Redesigning a minibinder against a Microbacterium DinB family protein

The target was a DinB family protein from an unclassified Microbacterium, or possibly one domain of it: MTDLIALLRRRHTIANSLYLDLLDALPPDRLRARLPGVRSSPVSNHFWCVVGARESYVRAARAGSWQGFDCSLADDEDADQVRAALEQSAAEVDAWLGELDPGDADSIEVALRLLEHETQHHGQLIRYLYAVPLPVPASWVQRYVLEPE

The starting binder was a 90-residue minibinder: MKSNEEQKKAKAEIAREARENAEELLEFIKENDLSAEEIEEFIDLLDRKSGAFMENYYFFGMDEDDFKDYDEFYELVDKAEDVLAEKAKQ

The site included aromatic and other nonpolar target residues, among them Y57, A60, W66, F69 and V110, and charged ones such as R34, R39 and D76. The binder met it mainly through helix 2, with further contacts from helix 3 and the N-terminal loop. Nothing was measured at the bench; all structures and effects on binding were computed.

1. The first mutant carried N56L, in binder helix 2, where the asparagine had made a hydrogen bond to target W66. This variant was predicted to lose much of its affinity. No reliable bound arrangement emerged, so the leucine's contacts were unknown, but its branched, nonpolar bulk may have fitted poorly beside the tryptophan. The starting design was kept.

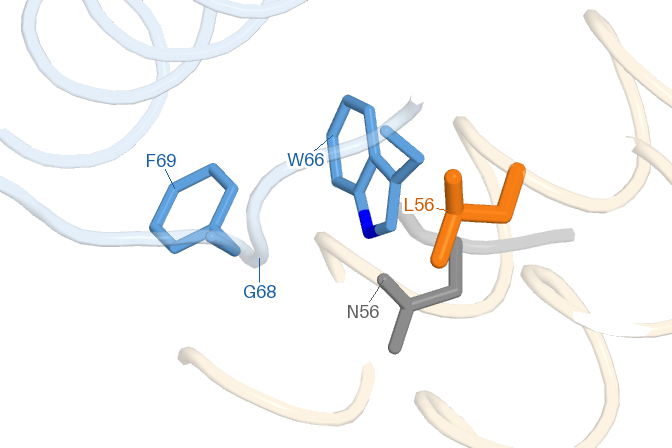
N56L beside target W66, G68 and F69, with the old side chain gray, the new one orange and target residues blue. Here and below, any dashes link polar atoms that lie close in one sampled model; the text goes by what most predictions agree on, which may be fewer bonds.

2. E55V replaced a helix 2 glutamate that lay against target C49, F69 and H117 and hydrogen-bonded to the histidine. With E55V, the computed affinity of the binder for the target rose. Valine gave up that bond and the C49 contact, kept F69 and H117, and reached target A53, Y57 and W66. Binder Y58 and F59 also gained backbone hydrogen bonds with target Y57, and binder D47 met target S41. A compact nonpolar group probably suited these aromatic surroundings better than a carboxylate, which is costly to strip of water. This became the best design so far.

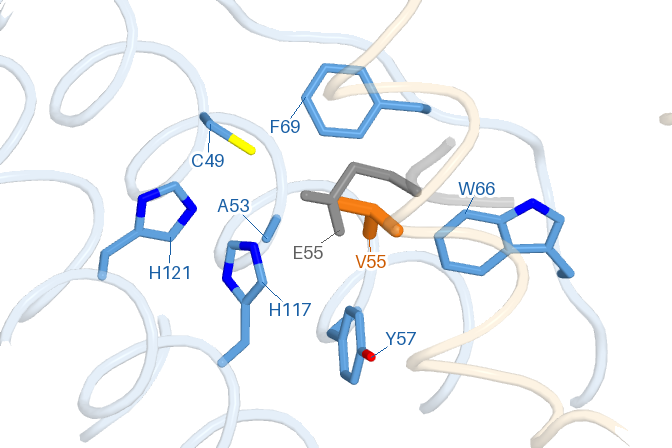
E55V among target C49, A53, Y57, W66, F69 and H117.

3. R48I, G51F and V55I came together in helix 2. The arginine had rested on target W48 and formed a salt bridge with target D76, the glycine had grazed target C49, and the valine held the contacts just described. With these introduced, predicted affinity fell sharply, and the binder could not be placed with confidence. Crowding by the larger residues or loss of the salt bridge could have been responsible.

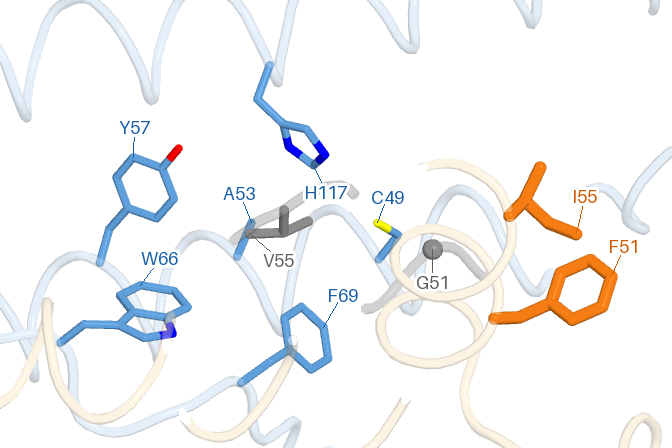
V55I and G51F, laid onto the earlier design's pose, near target C49, A53, Y57, F69 and H117.

4. K2M changed a lysine in the binder's N-terminal loop that lay against target S65. The variant was predicted to keep about the same affinity. Methionine made the same contact, suggesting that the positive charge mattered little there. The E55V design remained the best so far.

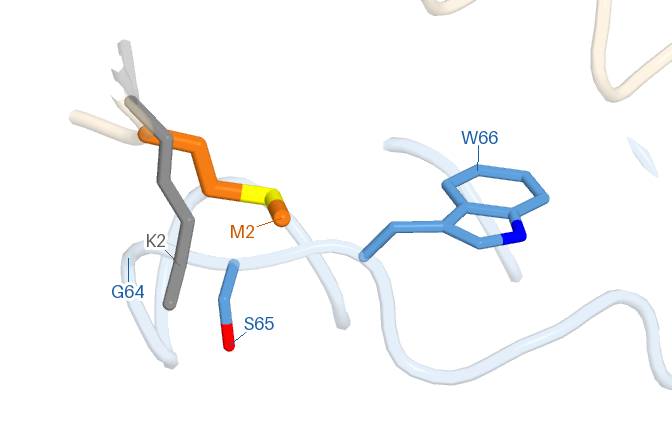
K2M beside target G64, S65 and W66.

5. R48V replaced only the helix 2 arginine that touched target W48 and paired with target D76. With R48V, modelled affinity dropped steeply, and no dependable complex was found. Arginine can lay its long side chain against a ring while offering its charged tip to an acid, a double role that a short, neutral valine presumably could not fill.

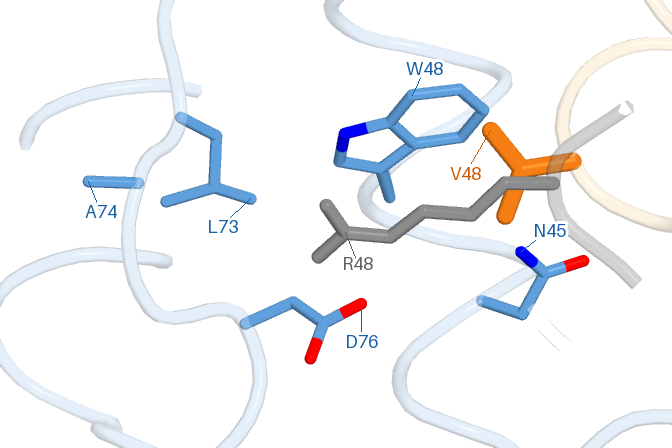
R48V, laid onto the earlier design's pose, near target N45, W48 and D76.

6. I14N in helix 1 accompanied I43D and F59Q in helix 2. The isoleucines had only brushed target W66 and R34, respectively, whereas the phenylalanine sat among target Y57, A60, W66 and V110. With all three introduced, computed affinity fell a long way. Binder N14 skimmed target W66, Q67 and G68, and binder D43 paired with target R39, which lost its salt bridge to binder D82. Binder Q59 kept target Y57 and V110 but lost A60 and W66, and binder Y58 lost its backbone hydrogen bond with target Y57. Poorer nonpolar packing was a plausible cause, though this mutant did not isolate it.

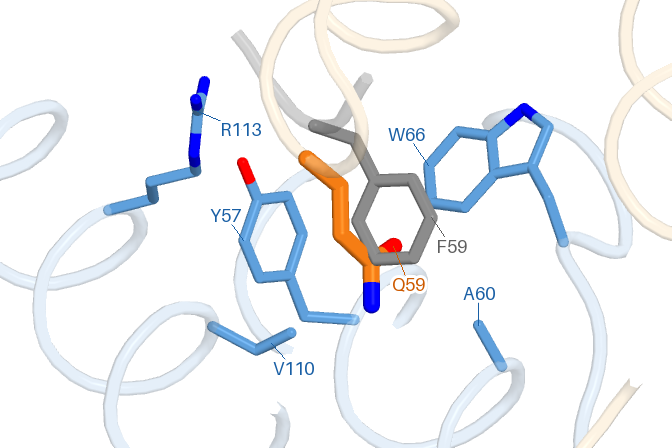
F59Q among target Y57, A60, W66, V110 and R113.

7. The next mutant combined K2L, D47N and F59V. The lysine had touched target S65, the helix 2 aspartate had paired with target R34 and leaned on S41, and the phenylalanine had occupied its nonpolar patch. This variant was predicted to lose a great deal of affinity, and its position on the target was uncertain. It had given up both a charge and an aromatic ring, and either might have mattered.

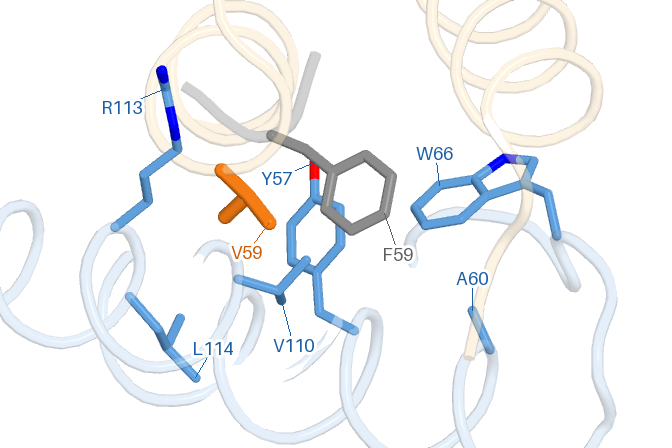
F59V near target Y57, A60, W66, V110 and L114.

8. D47N was then joined by F59L and E81A. Besides the aspartate facing target R34 and the ring beside target Y57 and W66, this replaced a helix 3 glutamate salt-bridged to target R39. With these replacements, expected affinity fell heavily, leaving no trustworthy contacts to inspect. Leucine preserved nonpolar character without the flat ring, but its effect could not be separated from the removal of two acids.

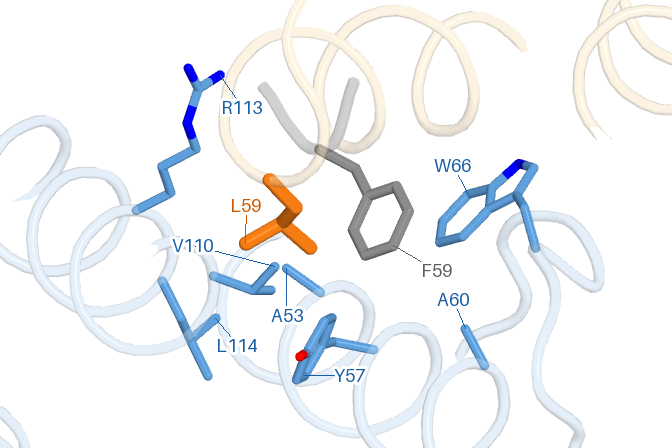
F59L near target A53, Y57, A60, W66 and V110.

9. F59V alone replaced the ring lying among target Y57, A60, W66 and V110. With F59V introduced, predicted affinity fell sharply, and no convincing bound structure emerged. This replacement was thus sufficient for a large loss without its companions from mutant 7. Valine was probably too short to span the patch.

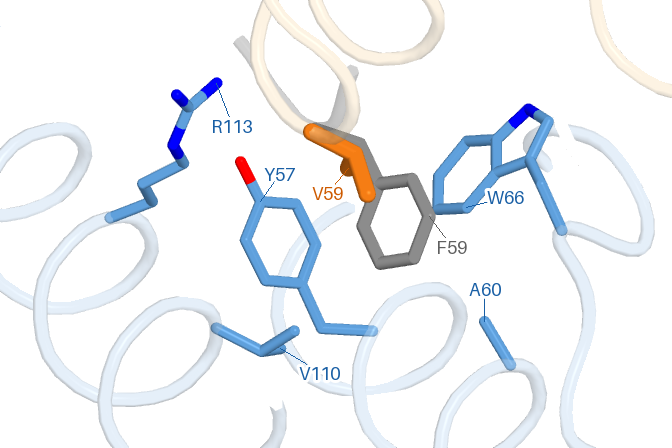
F59V among target Y57, A60, W66, V110 and R113.

10. F60Q changed the neighbouring helix 2 phenylalanine, which rested against target W66. The F60Q variant lost much of its computed affinity and could not be reliably positioned. A flexible, polar amide was likely a poor substitute for contact between two rings, even at a position with a single target partner.

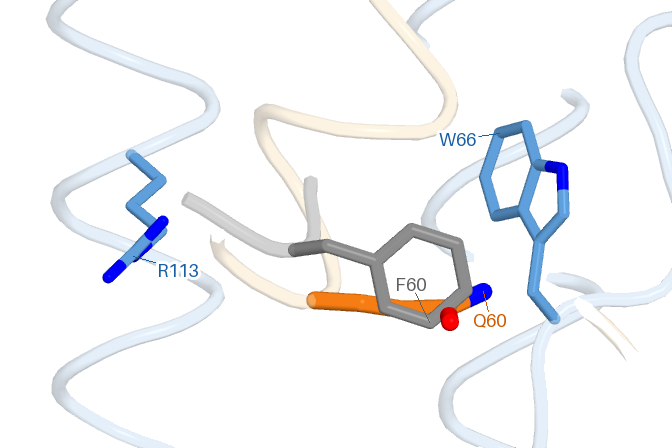
F60Q beside target W66 and R113.

11. F59Q was tried by itself, replacing the ring that reached from target Y57 to W66 and V110. With F59Q, modelled affinity fell steeply. Unlike mutant 6, it gave no dependable complex, a difference the contacts did not explain. Glutamine has more reach than valine, so the patch seemed to need a broad nonpolar surface as well as length.

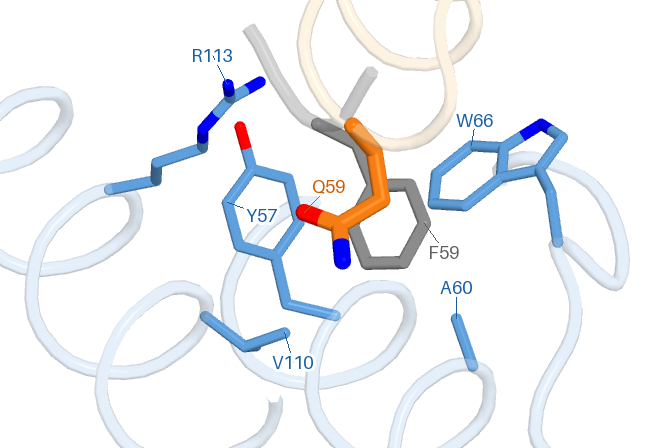
F59Q near target Y57, A60, W66, V110 and R113.

12. F60R put arginine in place of the ring touching target W66. With F60R introduced, predicted affinity dropped greatly, and the binding arrangement was unresolved. Arginine can stack on tryptophan, but here the cost of partly burying a charge, perhaps near target R113, may have outweighed any such attraction.

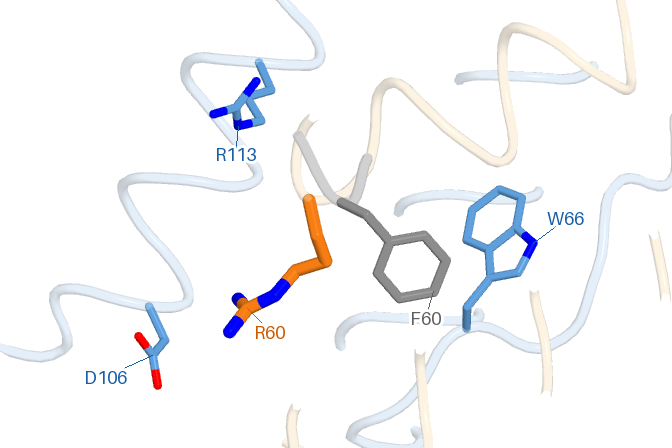
F60R near target W66, D106 and R113.

13. R48L replaced the arginine that engaged target W48 and D76. The R48L variant was expected to lose much of its affinity, and no credible complex emerged. Leucine offered more nonpolar surface than valine had, yet fared similarly, suggesting a need for arginine's charge, its reach or both.

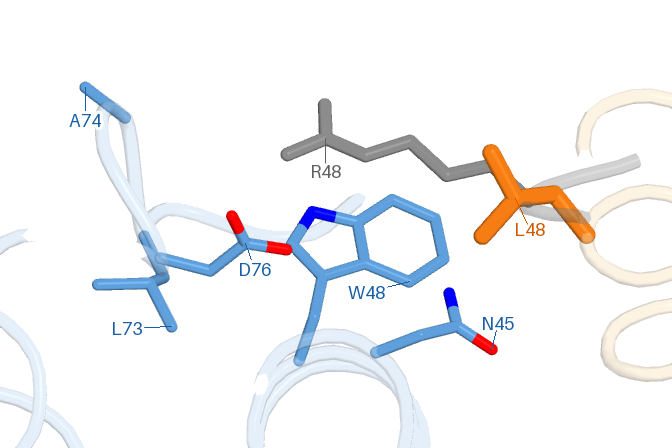
R48L, laid onto the earlier design's pose, near target N45, W48 and D76.

14. K2R, F60V and E81Q altered residues that had contacted target S65, W66 and R39, respectively. With this combination, computed affinity fell far, and the binder's placement was uncertain. Loss of the ring at binder position 60 would fit the earlier single mutants, although the other replacements could have contributed. The best design so far still carried only E55V.

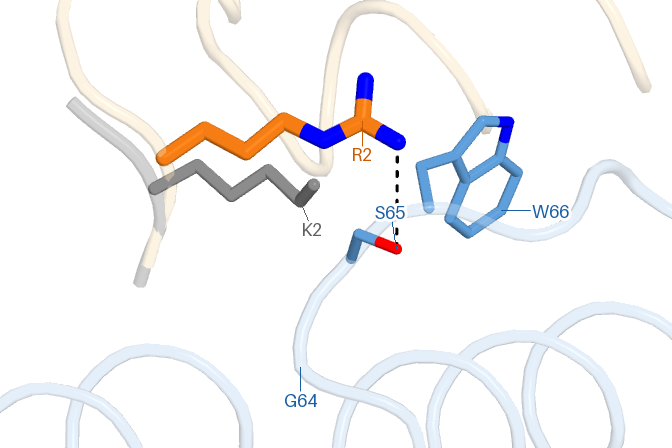
K2R beside target G64, S65 and W66.

15. N56S in helix 2 came with E81H and A85E in helix 3. The asparagine had touched and hydrogen-bonded to target W66, the glutamate had paired with target R39, and the alanine had no consistent partner. With these introduced, predicted affinity rose greatly. Binder S56 lay against target W66 without the hydrogen bond, while binder H81 rested on target R39 and binder E85 took up a salt bridge to it. Elsewhere, binder I14 settled against target W66 and binder V55 gained a backbone hydrogen bond with target Y57. Binder Y58 traded its links to target Y57 and H117 for packing against R113. Serine may have allowed a closer fit where leucine had been too bulky, and the relocated acid may have met the arginine more comfortably, but no replacement could be credited alone. All three joined E55V in the best design so far.

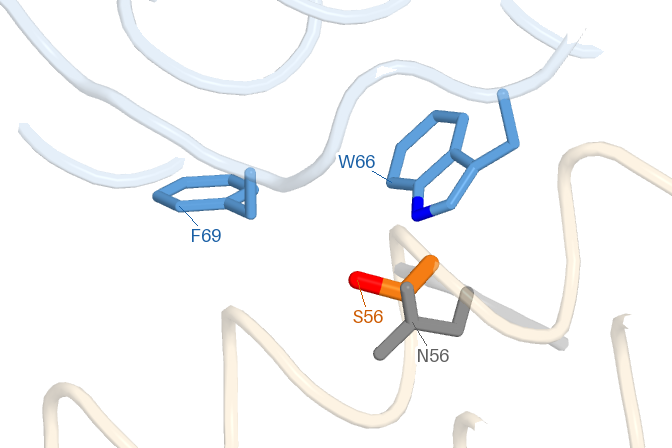
N56S beside target W66 and F69.

16. K2M, I43S and Y58Q were made on that design. The lysine had touched target S65, the isoleucine had grazed target R34, and the helix 2 tyrosine had lain against target R113 and hydrogen-bonded to E116. The variant roughly kept its modelled affinity. Methionine and serine made much the same contacts as their predecessors, while glutamine only brushed target Y57, R113, H117 and Q120. The tyrosine's contacts therefore seemed dispensable, unless the other replacements compensated. None was carried forward.

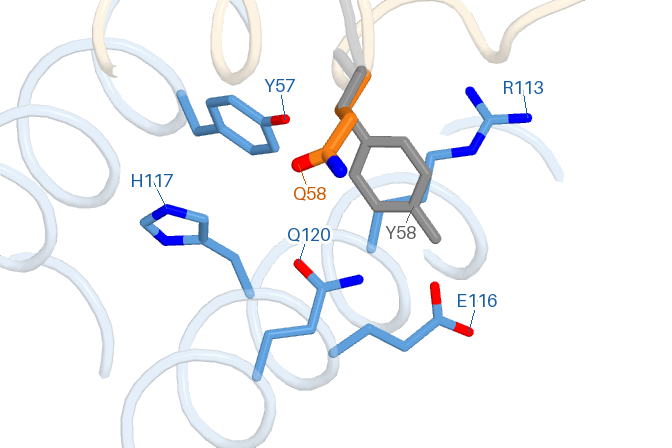
Y58Q near target Y57, R113, E116, H117 and Q120.

17. E40D shortened a helix 2 glutamate that formed a salt bridge with target R32. With E40D, predicted affinity stayed about where it was. The aspartate had no persistent target contact, so the bridge had probably contributed little, as is common for charge pairs exposed to water. The glutamate was retained.

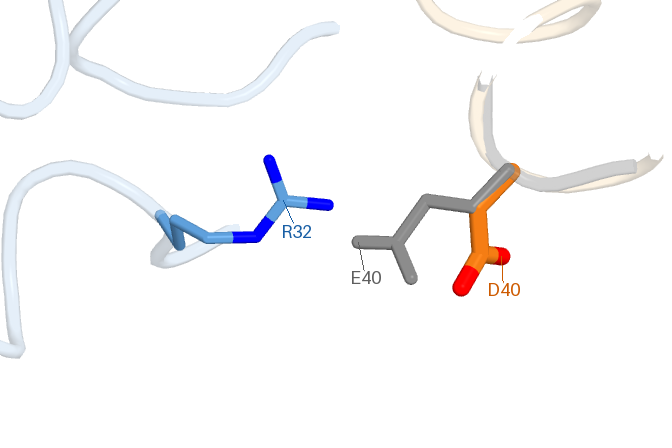
E40D near target R32.

18. M1G removed the binder's first side chain, which had rested against target D106. With M1G introduced, computed affinity held about steady. Glycine found no lasting partner, and the bridge between binder E40 and target R32 also disappeared, suggesting that both contacts were peripheral. The best design so far was unchanged.

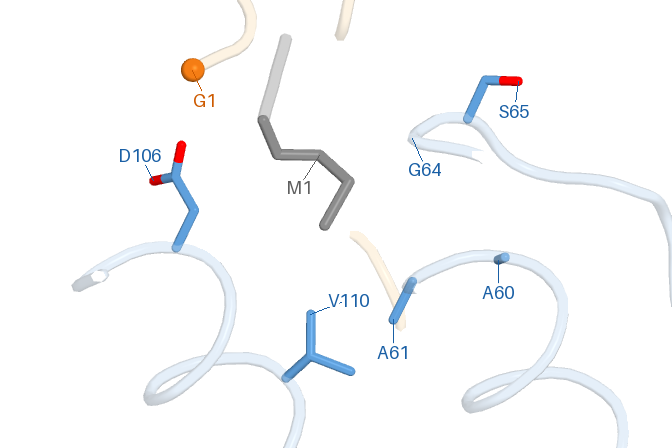
M1G near target G64, S65, D106 and V110.

19. D47N, V55I and F59I were combined in helix 2. The aspartate had paired with target R34, the valine had nestled among target A53, Y57, F69 and H117, and the phenylalanine had covered target Y57, A60, W66 and V110. This variant was predicted to lose much of its affinity, gave no reliable complex and was set aside. The result agreed with every other removal of the ring at binder position 59, though the lost charge or added bulk at 55 might also have hurt.

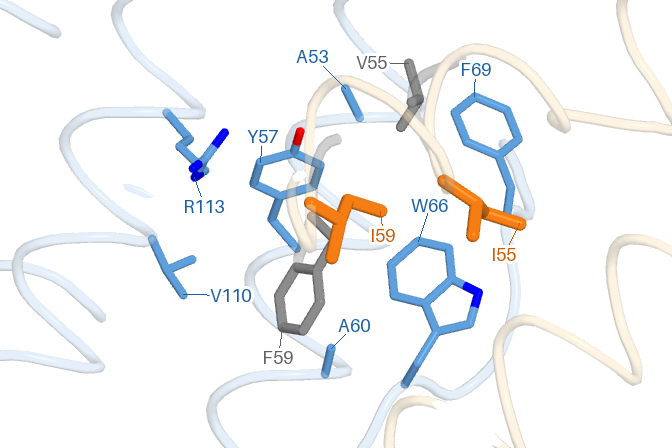
F59I and V55I among target A53, Y57, A60, W66, F69 and V110.

The best design overall was mutant 15, carrying E55V, N56S, E81H and A85E. Its interface was modelled with confidence, and it was predicted to bind far better than the start.

Its sequence was: MKSNEEQKKAKAEIAREARENAEELLEFIKENDLSAEEIEEFIDLLDRKSGAFMVSYYFFGMDEDDFKDYDEFYELVDKAHDVLEEKAKQ

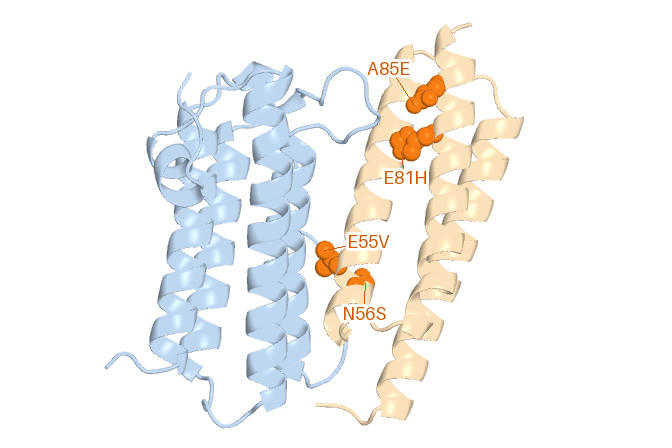
The final complex, with the target pale blue, the binder pale orange and side chains that differ from the start as orange spheres.

The predictions favored a binder whose helix 2 presented a closely fitted, largely nonpolar face to target Y57, W66 and F69. That meant phenylalanine at binder positions 59 and 60, valine rather than glutamate at 55, and probably a small residue such as serine at 56. Beside this core they favored binder R48, reaching target W48 and D76. The best design also set acids at 44 and 47 against target R34, and gathered binder D78, H81, D82 and E85 around target R39, although their individual contributions were not isolated. Binder positions 1, 2 and 40 tolerated change, as did 43 and 58 in one combination. The predictions argued against removing either core phenylalanine, putting leucine at 56, or exchanging the arginine at 48 for a shorter nonpolar side chain.